Notes on a minibinder for a Nocardia recombinase family protein

The binder covers a mixed patch of the target: aromatic side chains, a few acids, and strand and loop backbone that is open to hydrogen bonding. The target is a recombinase family protein from Nocardia, possibly one domain of it; such proteins cut and rejoin DNA. The binder is a 63-residue helical minibinder. Structures and outcomes alike are computed here, not measured, so experiments might disagree, and whether any design really binds is unknown.

Target sequence: MKPFALGYLRSDLAGPSQHWHEIRIRSLAKRYGYDLAKTIVFSDRTKDPIHQLISSVRNARAEAIFTPHVGHLGADIPSDLVSVCDIITVDDESTYARAYFRVPRDSAVLRGPNPILCHPDQAGLVGRS
Starting design: SKEEEALYQIVKNRPALRHLLLNAIDKGASPEQIDEVGKQIQGSTGYSYEVAKRVYNRLKREQ

Predicted complex (target, then binder):
């Protein structure tokens, strides 16, 4: 029984490459052994996109999100999103693993992966490299 | 071993972690890098490179 995943991208960031990103998301999810339920497409006009993504993850019972790169999620990997699922960035094939321990909200936000669970080097070590 | 079986069960059930391990070893992760990933996941204990490599080999045979 394959676990579920969701794709995610922002159309304003993907631009003319959106179709290729959707194909790459589906292909990588299949190679990893996920059942890709759907790809969610937001825009720069989408309100509260991370909370909507969290709701979609819960509704689909998804264990992972696949997205072209971190920029589709914002400046950094959102801690509240990675607390409910693994995140895979397709362009560099990095994995940001679901955290058992969350960084407190007042902690310094490290650029890249979840500061406690997955450092950028560790994520790049397995997915990027 | 007990550590090997525990790691295998974790990565068998979480494909993102399975491919994290496979890609790390394919790309030449050092023992220190493997240990750090384990500590991040568990919060206190990492996995030795030898344990990770045994799980890697087992997963490769099952592909």
């Amino acid at each position: 029984m394959k676990p579920f995943a969701l794709g995610y991208l922002r159309s304003d960031l993907a631009g003319p490459s959106q179709h290729w990103h959707e194909i790459r998301i589906r292909s990588l999810a299949k190679r990893y052994g996920y059942d890709l339920a759907k790809t969610i497409v937001f825009s720069d006009r989408t309100k509260d996109p991370i909370h909507q993504l969290i709701s979609s993850v819960r509704n689909a019972r998804a264990e992972a999100i696949f997205t072209p790169h971190v920029g589709h999620l914002g400046a950094d990997i959102p801690s509240d999103l990675v607390s409910v699922c693994d995140i895979i960035t397709v362009d560099d094939e990095s994995t940001y693993a679901r955290a058992y321990f969350r960084v407190p909200r007042d902690s310094a936000v490290l650029r890249g992966p979840n500061p406690i669970l997955c450092h950028p080097d560790q994520a790049g070590l397995v997915g990027r490299s | 071993s007990k550590e090997e079986e525990a790691l295998y069960q974790i990565v068998k059930n979480r494909p993102a972690l399975r491919h994290l391990l496979l890609n790390a070893i394919d790309k030449g992760a050092s023992p220190e890098q493997i240990d750090e990933v384990g500590k991040q996941i568990q919060g206190s204990t990492g996995y030795s490179y030898e344990v990770a490599k045994r799980v890697y080999n087992r997963l490769k045979r099952e592909q």

In the starting design, the second helix and the loop before it did most of the work. Binder Arg14, in that loop, formed a salt bridge with target Asp86. Pro15 packed against Pro3 and Tyr34, and Ala16 used its backbone to hydrogen-bond Tyr34 while resting on Asp86. His19 lay against Tyr32, and Asn23 hydrogen-bonded Tyr32 and Glu93. Each design below was built on the working design, meaning the best so far, and was compared with it.

1. The first design carried His19Tyr/Ile41Leu. His19, in the second helix, packed on target Tyr32; Ile41, in the third, only grazed Tyr100. The predicted effect was neutral, and the starting design stayed as the working design. Tyr19 kept its place on Tyr32 and added a hydrogen bond to Arg31, while Leu41 skimmed Ala97, Ala99 and Phe101. The binder shifted, however, and Asn23 lost its bonds to Tyr32 and Glu93, which may have offset the gain.

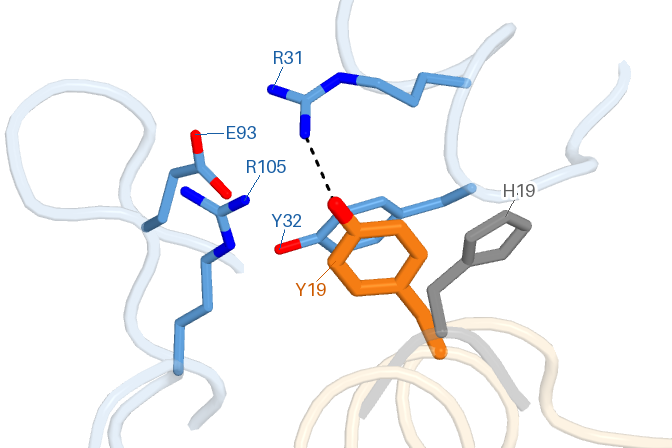
His19Tyr in close-up, with the old side chain gray, the new one orange, and target residues Arg31, Tyr32, Glu93 and Arg105 blue. These views use one predicted model apiece and draw its polar contacts as dashes; the discussion ignores those that don't recur across predictions.

2. Next came Gln42Glu/Glu50Asp. Gln42, in the third helix, just reached target Phe101; Glu50, in the fourth, had no lasting contact. This pair was computed to be strongly favorable and was carried forward. The binder settled in a different pose, with Glu42 lightly touching Phe101, Leu110, Arg111 and Gly112, and Asp50 still free of the target. An acid near Arg111 is plausible chemistry, but such light contacts hardly explain so large an effect.

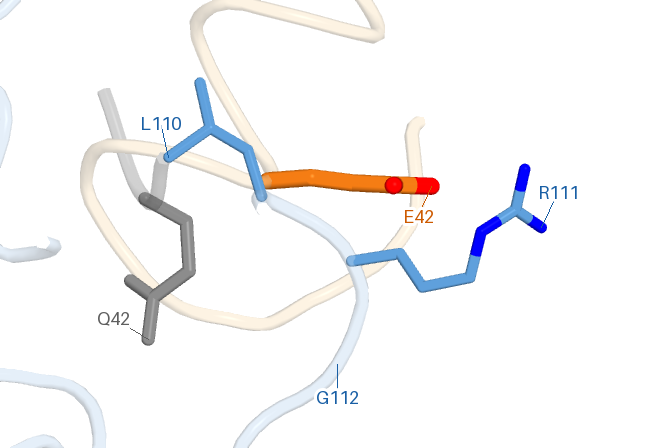
Gln42Glu, with the old binder laid onto the new pose, near target residues Leu110, Arg111 and Gly112.

3. Ile10Leu/Leu20Trp was tried on the new working design. Ile10, in the first helix, did not touch the target, whereas Leu20, in the second, packed on Thr95. The design was predicted to bind far more weakly and was dropped. The model gave no placement reliable enough to show new contacts. Trp is much larger than Leu, so crowding near Thr95 is a likely cause, though the two mutations were not separated.

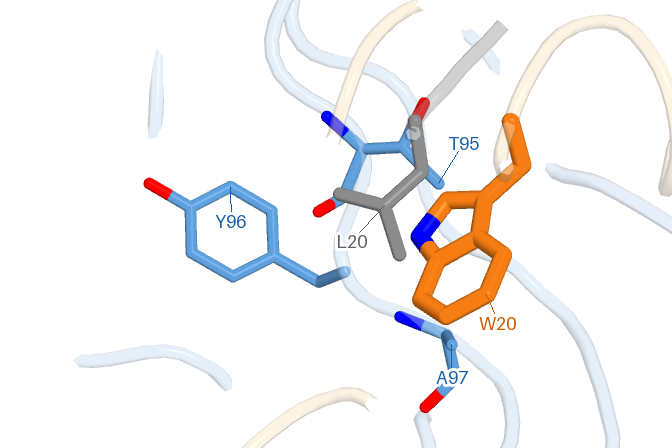
Leu20Trp, laid onto the earlier design's pose, with target residues Thr95, Tyr96 and Ala97.

4. Arg14Asp/His19Tyr changed two contact residues: Arg14, in its salt bridge with target Asp86, and His19, packed on Tyr32. The predicted effect was strongly negative, and the working design stood. No trustworthy pose emerged. Asp14 would set an acid against the acid of Asp86, so repulsion probably contributed; what Tyr19 did in this setting cannot be told.

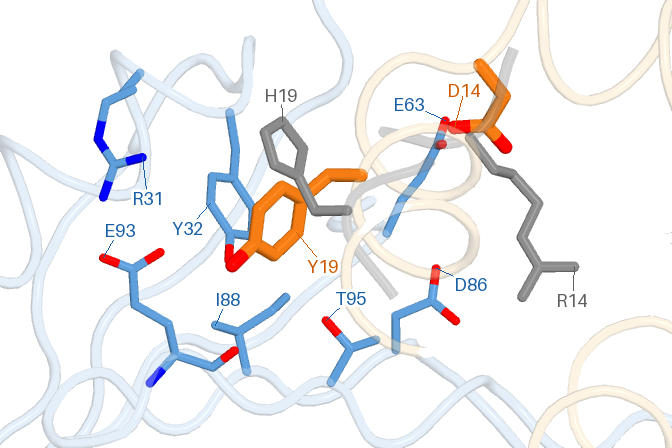
Arg14Asp and His19Tyr, laid onto the earlier design's pose, with target residues Arg31, Tyr32, Glu63, Asp86, Ile88, Glu93 and Thr95.

5. Pro15Leu/Leu20Glu altered two packing positions in the second helix. Pro15 sat against target Pro3 and Tyr34, and Leu20 against Thr95. Together the mutations were computed to be highly unfavorable, and neither was kept. The new contacts could not be read with confidence. Glu20 would replace a greasy side chain with a charged one, a probable cost at a packed site, but Leu15 may share the blame.

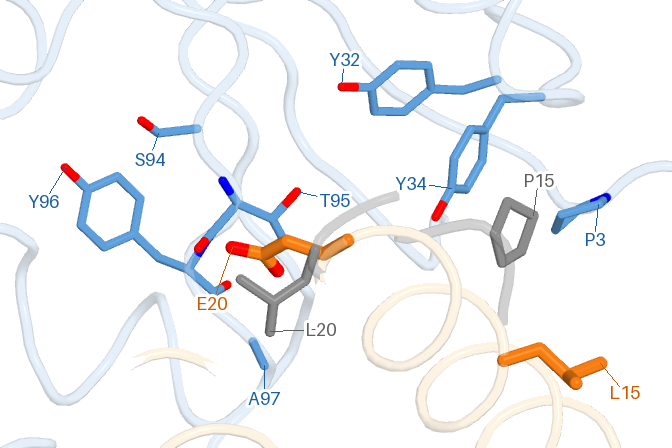
Pro15Leu and Leu20Glu, laid onto the earlier design's pose, with target residues Pro3, Tyr32, Tyr34, Ser94, Thr95, Tyr96 and Ala97.

6. Four mutations arrived at once: Ala16Pro/Glu36Ala/Gly43Leu/Tyr47Phe. Ala16 bonded Tyr34 through its backbone and packed on Asp86. In the third helix, Glu36 brushed Arg105 and Gly43 shared a backbone-to-backbone hydrogen bond with Tyr100. Tyr47, in the loop after it, made no steady contact. The design was predicted to bind much more weakly, so the working design was retained. Its pose was too uncertain to interpret. Proline constrains the backbone, and Ala16 uses its backbone here, but any of the four could be responsible.

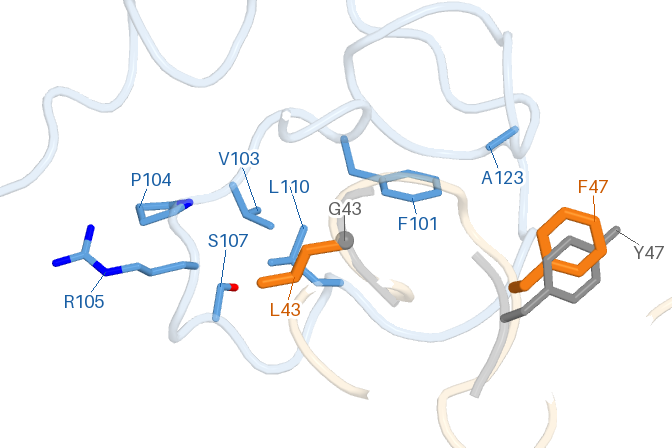
Gly43Leu and Tyr47Phe, laid onto the earlier design's pose, with target residues Phe101, Val103, Pro104, Arg105, Ser107, Leu110 and Ala123.

7. Leu17Phe/Ser44Gly followed. Leu17, in the second helix, made slight contact with target Ala97; Ser44, in the third, hydrogen-bonded the backbone of Arg98 through its side chain. The pair was computed to be severely unfavorable and went no further. Its contacts remained unresolved. Glycine has no side chain with which to replace the serine bond, a likely part of the loss, although the bulkier Phe17 could also have interfered.

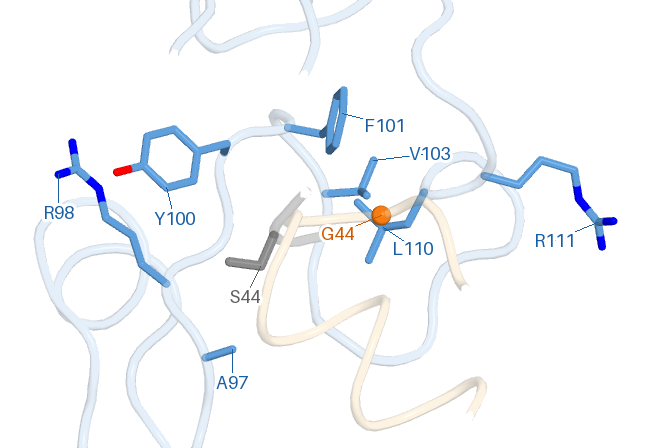
Ser44Gly, laid onto the earlier design's pose, with target residues Ala97, Arg98, Tyr100, Phe101, Val103, Leu110 and Arg111.

8. Leu20Thr/Ser44Trp touched two established contacts, Leu20 on Thr95 and the Ser44 side chain bonded to the backbone of Arg98. Again the predicted effect was strongly negative, and the working design was unchanged. This time a pose could be examined, and it was a different one: Thr20 rested on Cys118, and Trp44 had no stable contact. Threonine is smaller and more polar than leucine, which may have weakened the packing, but Ser44Trp is equally suspect.

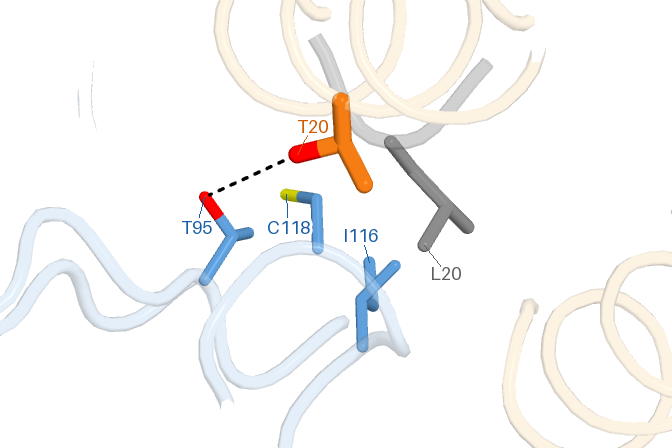
Leu20Thr, with the old binder laid onto the new pose, near target residues Thr95, Ile116 and Cys118.

9. Arg54Lys/Leu59Ile lay in the fourth helix, where neither original residue had a steady contact with the target. The mutations were predicted to bind more tightly as a pair, and both joined the working design. Lys54 and Ile59 also stayed clear of the target, while the binder as a whole shifted. Both swaps preserve the character of the side chain, positive in one case and greasy in the other; the contacts do not explain the gain.

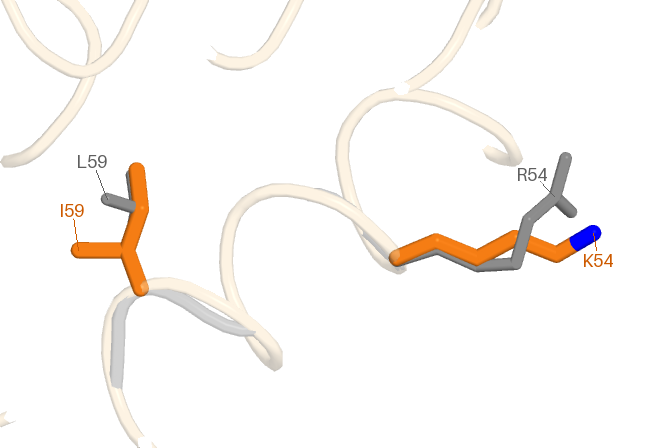
Arg54Lys and Leu59Ile, with the old binder laid onto the new pose and no target residue close enough to be drawn.

10. Asn13Gln/Glu32Lys came next. Asn13, in the first helix, just met target Glu63, and Glu32, in the third, touched nothing on the target. The predicted effect was negligible, so neither mutation was carried forward. Gln13 and Lys32 made no lasting contacts, but the pose shifted: the Arg18 side chain now bonded the backbone of Tyr32, and Asn23 bonded Tyr32. Why these additions brought no predicted gain is not clear from the contacts.

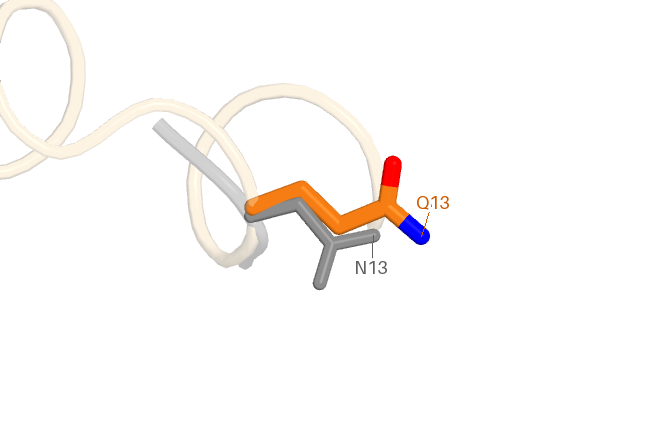
Asn13Gln, with the old binder laid onto the new pose and no target residue close enough to be drawn.

11. Arg14Lys/Gln40Ile/Thr45Tyr/Tyr47Met again changed four residues. Arg14 held Asp86, while the Gln40 side chain, in the third helix, bonded the backbone of Thr95 and Ala97 and packed on Leu110. Thr45 and Tyr47 had no steady contacts. The design was computed to be very unfavorable and was set aside, with no dependable view of its interface. Lys14 keeps the positive charge, but Ile40 cannot form the side-chain hydrogen bonds of glutamine, a probable though unisolated cause.

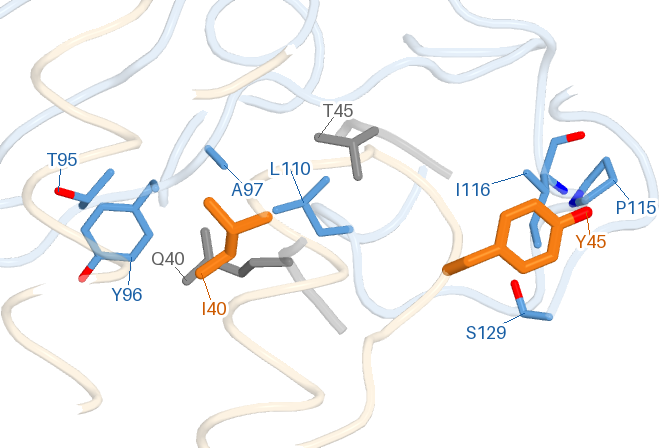
Gln40Ile and Thr45Tyr, laid onto the earlier design's pose, with target residues Thr95, Tyr96, Ala97, Leu110, Pro115, Ile116 and Ser129.

12. Gln40Ser/Thr45Ser returned to the third helix. Gln40 still bonded the Thr95 and Ala97 backbone and packed on Leu110; Thr45 had no steady contact. Much weaker binding was predicted, and the working design held. The model was unsure where this binder sat. Serine is polar but much shorter than glutamine, so it may fail to span the same distance. Thr45Ser is a small change at a quiet position, yet its share is unknown.

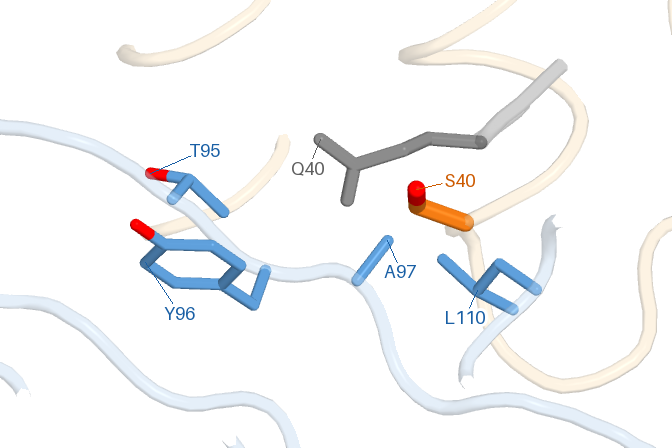
Gln40Ser, laid onto the earlier design's pose, with target residues Thr95, Tyr96, Ala97 and Leu110.

13. Pro15Tyr/Glu42Tyr combined a packing residue with a position changed earlier. Pro15 lay on target Pro3 and Tyr34; Glu42, by now, had no steady contact. The pair was computed to be strongly unfavorable and was not kept. Its interface could not be modelled with confidence. Tyrosine is far bulkier than proline and may not fit between Pro3 and Tyr34, but losing the charge at position 42 could matter too.

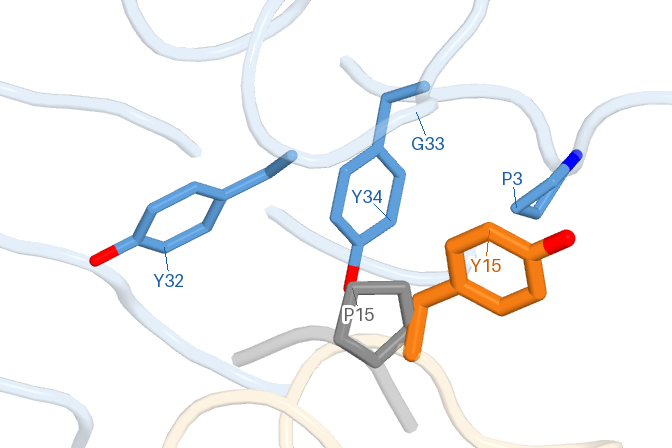
Pro15Tyr in close-up, with target residues Pro3, Tyr32, Gly33 and Tyr34.

14. Ile10Val/Asn13Gln/Leu21Val/Lys53Met spread over the first, second and fourth helices. Only Asn13 came near the target, lightly meeting Glu63. The set was predicted to bind more tightly, and all four mutations entered the working design. None of the new residues made steady contact. With a shift in pose, though, the side chains of Arg18 and Lys27 bonded the backbone of Tyr32 and Asp92, and Asn23 bonded Tyr32. These polar contacts may account for the gain, but no single mutation can claim it.

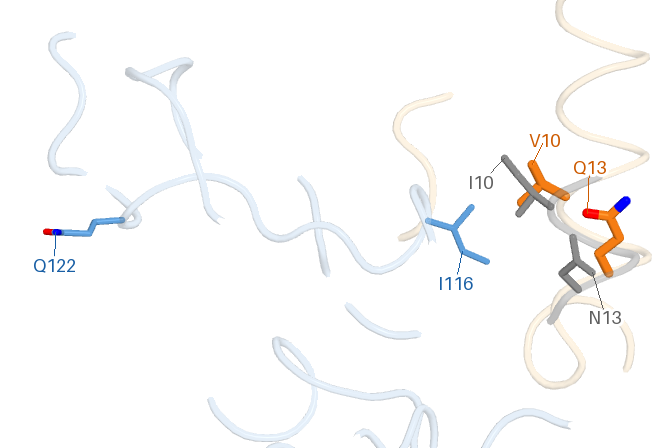
Ile10Val and Asn13Gln in close-up, with target residues Ile116 and Gln122.

15. Gln13Asn/His19Asn/Gly38Val/Asn57Asp came after that, the first undoing a mutation just adopted. Of the original residues, only His19 had a steady contact, against Tyr32. The predicted effect was negative, clearly but not drastically, and the working design was kept. Asn19 still packed on Tyr32, the other three remained off the target, and the pose shifted. Asparagine lacks histidine's aromatic ring, which may make it a poorer partner for tyrosine, though the other mutations cloud the point.

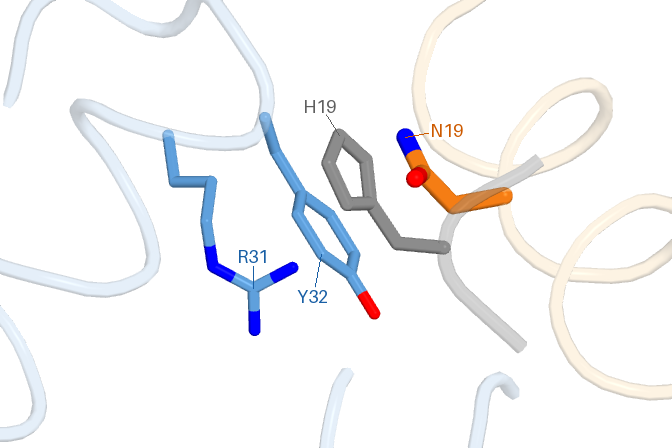
His19Asn in close-up, with target residues Arg31 and Tyr32.

16. Arg14Glu/Gln40Asp put acids at two contact positions. Arg14 held its salt bridge to Asp86, and Gln40 bonded the Thr95 and Ala97 backbone. The design was computed to be heavily unfavorable and was abandoned. No reliable contacts could be assigned. Glu14 would face Asp86 with like charge, so repulsion is a reasonable inference; Asp40, shorter than glutamine and charged, may have added to the loss.

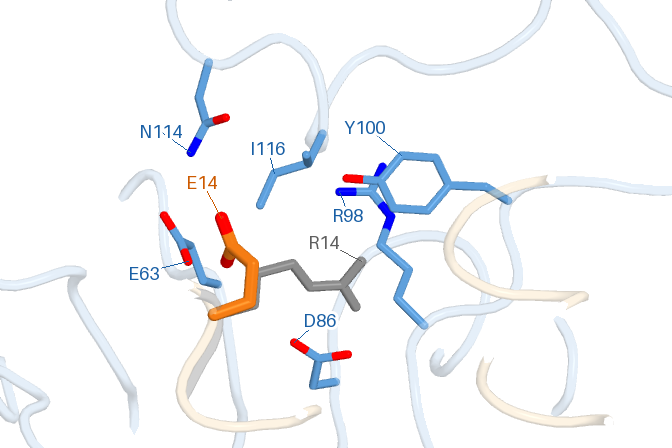
Arg14Glu, laid onto the earlier design's pose, with target residues Glu63, Asp86, Arg98, Tyr100, Asn114 and Ile116.

17. Ala16Tyr/His19Met/Ser44Gln/Thr45Leu changed four residues near the target. Ala16 bonded Tyr34 through its backbone and packed on Asp86, His19 packed on Tyr32, Ser44 bonded the Arg98 backbone, and Thr45 skimmed Phe101. Far weaker binding was predicted, leaving the working design in place. The resulting pose was not credible enough to read. Tyrosine is much larger than alanine and may have pushed the second helix away, but the other three changes are confounded with it.

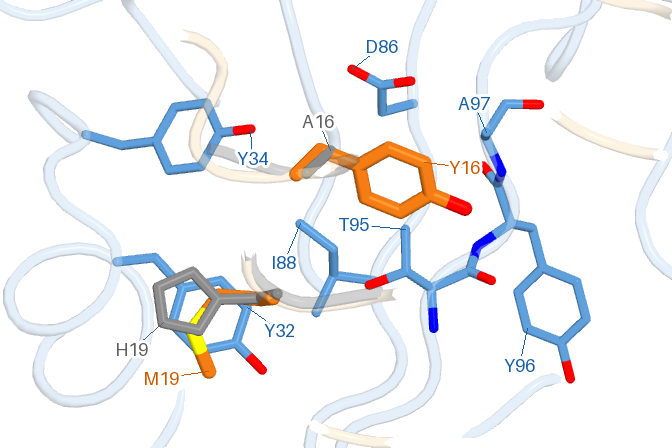
Ala16Tyr and His19Met, laid onto the earlier design's pose, with target residues Tyr32, Tyr34, Asp86, Ile88, Thr95, Tyr96 and Ala97.

18. His19Asn/Leu20Phe/Asn23Ile/Thr45Ser struck the second helix at three contacts. His19 packed on Tyr32, Leu20 on Thr95, and Asn23 bonded both Tyr32 and the backbone of Glu93; Thr45, in the third helix, grazed Phe101. The predicted effect was strongly negative, and nothing was carried over. The new interface stayed undefined. Isoleucine cannot replace asparagine's side-chain hydrogen bonds, a likely contributor among several.

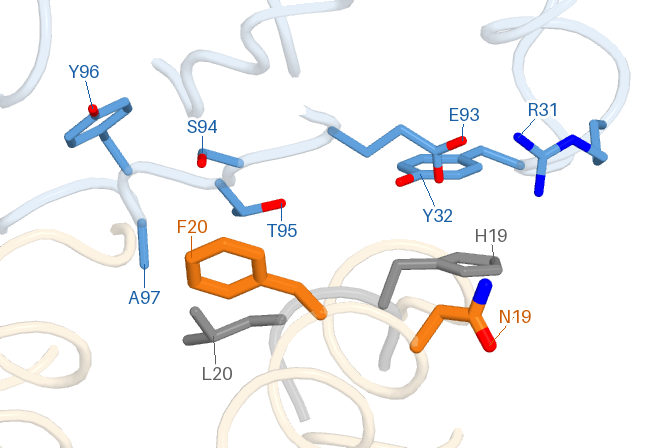
Leu20Phe and His19Asn, laid onto the earlier design's pose, with target residues Arg31, Tyr32, Glu93, Ser94, Thr95, Tyr96 and Ala97.

19. Leu20His/Ser44Trp revisited two positions. Leu20 packed on Thr95, and the Ser44 side chain bonded the backbone of Arg98. The design was computed to be greatly unfavorable, so the working design remained. Here the contacts were visible: His20 stayed on Thr95, while Trp44 packed on Thr95 and Ala97 and kept a backbone bond with Tyr100. In the shifted pose, bonds from Asn23 to Glu93, Lys27 to Asp92 and Gln40 to Thr95 were lost. The bulk of Trp44 may have cost more than its packing returned.

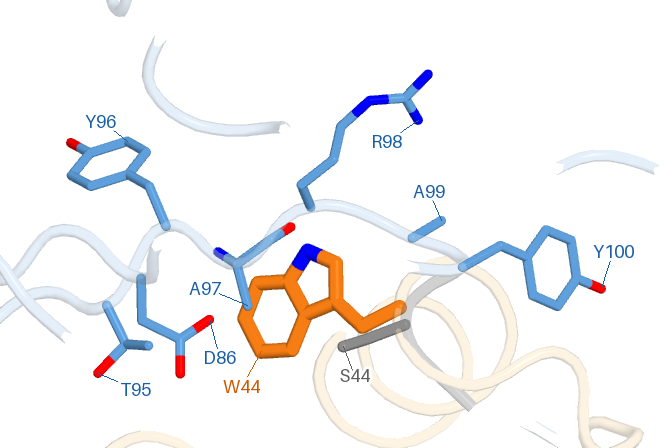
Ser44Trp in close-up, with target residues Asp86, Thr95, Tyr96, Ala97, Arg98, Ala99 and Tyr100.

The best design overall was therefore the one from paragraph 14, predicted to bind far more tightly than the start. It carries Ile10Val/Asn13Gln/Leu21Val/Gln42Glu/Glu50Asp/Lys53Met/Arg54Lys/Leu59Ile.

Best design: SKEEEALYQVVKQRPALRHLVLNAIDKGASPEQIDEVGKQIEGSTGYSYDVAMKVYNRIKREQ

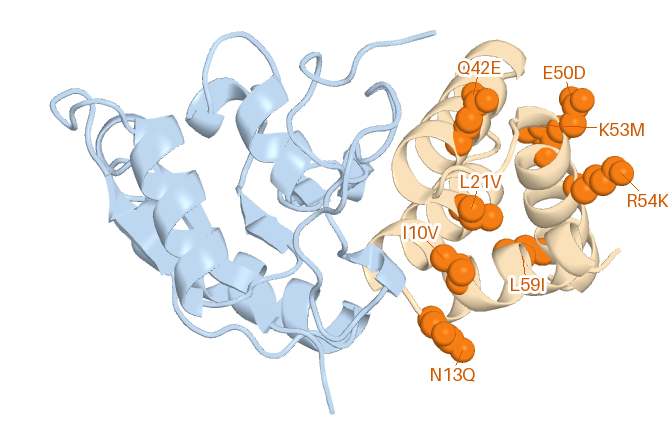
The whole complex, target pale blue and binder pale orange, with side chains that differ from the starting design shown as orange spheres.

What this target wants from a binder

The predictions favor leaving the contact residues of the second and third helices largely alone. At position 14, Arg suits Asp86; both designs with an acid there fared badly, and the one with Lys failed among other changes. Position 15 favors compact Pro against Pro3 and Tyr34, and position 16 a small Ala whose backbone can reach Tyr34. Position 19 favors a ring against Tyr32: His served throughout, Tyr was neutral in one early design but not in another, and Asn and Met appeared only in losing sets. Position 20 favors Leu on Thr95, since every design with a larger, smaller, polar or charged replacement lost heavily.

Polar side chains that reach the target's backbone also seem worth keeping: Arg18 to Tyr32, Asn23 to Glu93, Lys27 to Asp92, Gln40 to Thr95 and Ala97, and Ser44 to Arg98. Gly43 adds backbone bonds to Tyr100 and Phe101. Avoid greasy, shortened or acidic substitutes at 40, and Gly, Gln or Trp at 44. Because mutations always came in groups, these are well-supported suspicions, not isolated effects.

All the predicted gains came from mutations with little or no direct contact, so the safer place to explore is away from the interface, with the pose checked each time.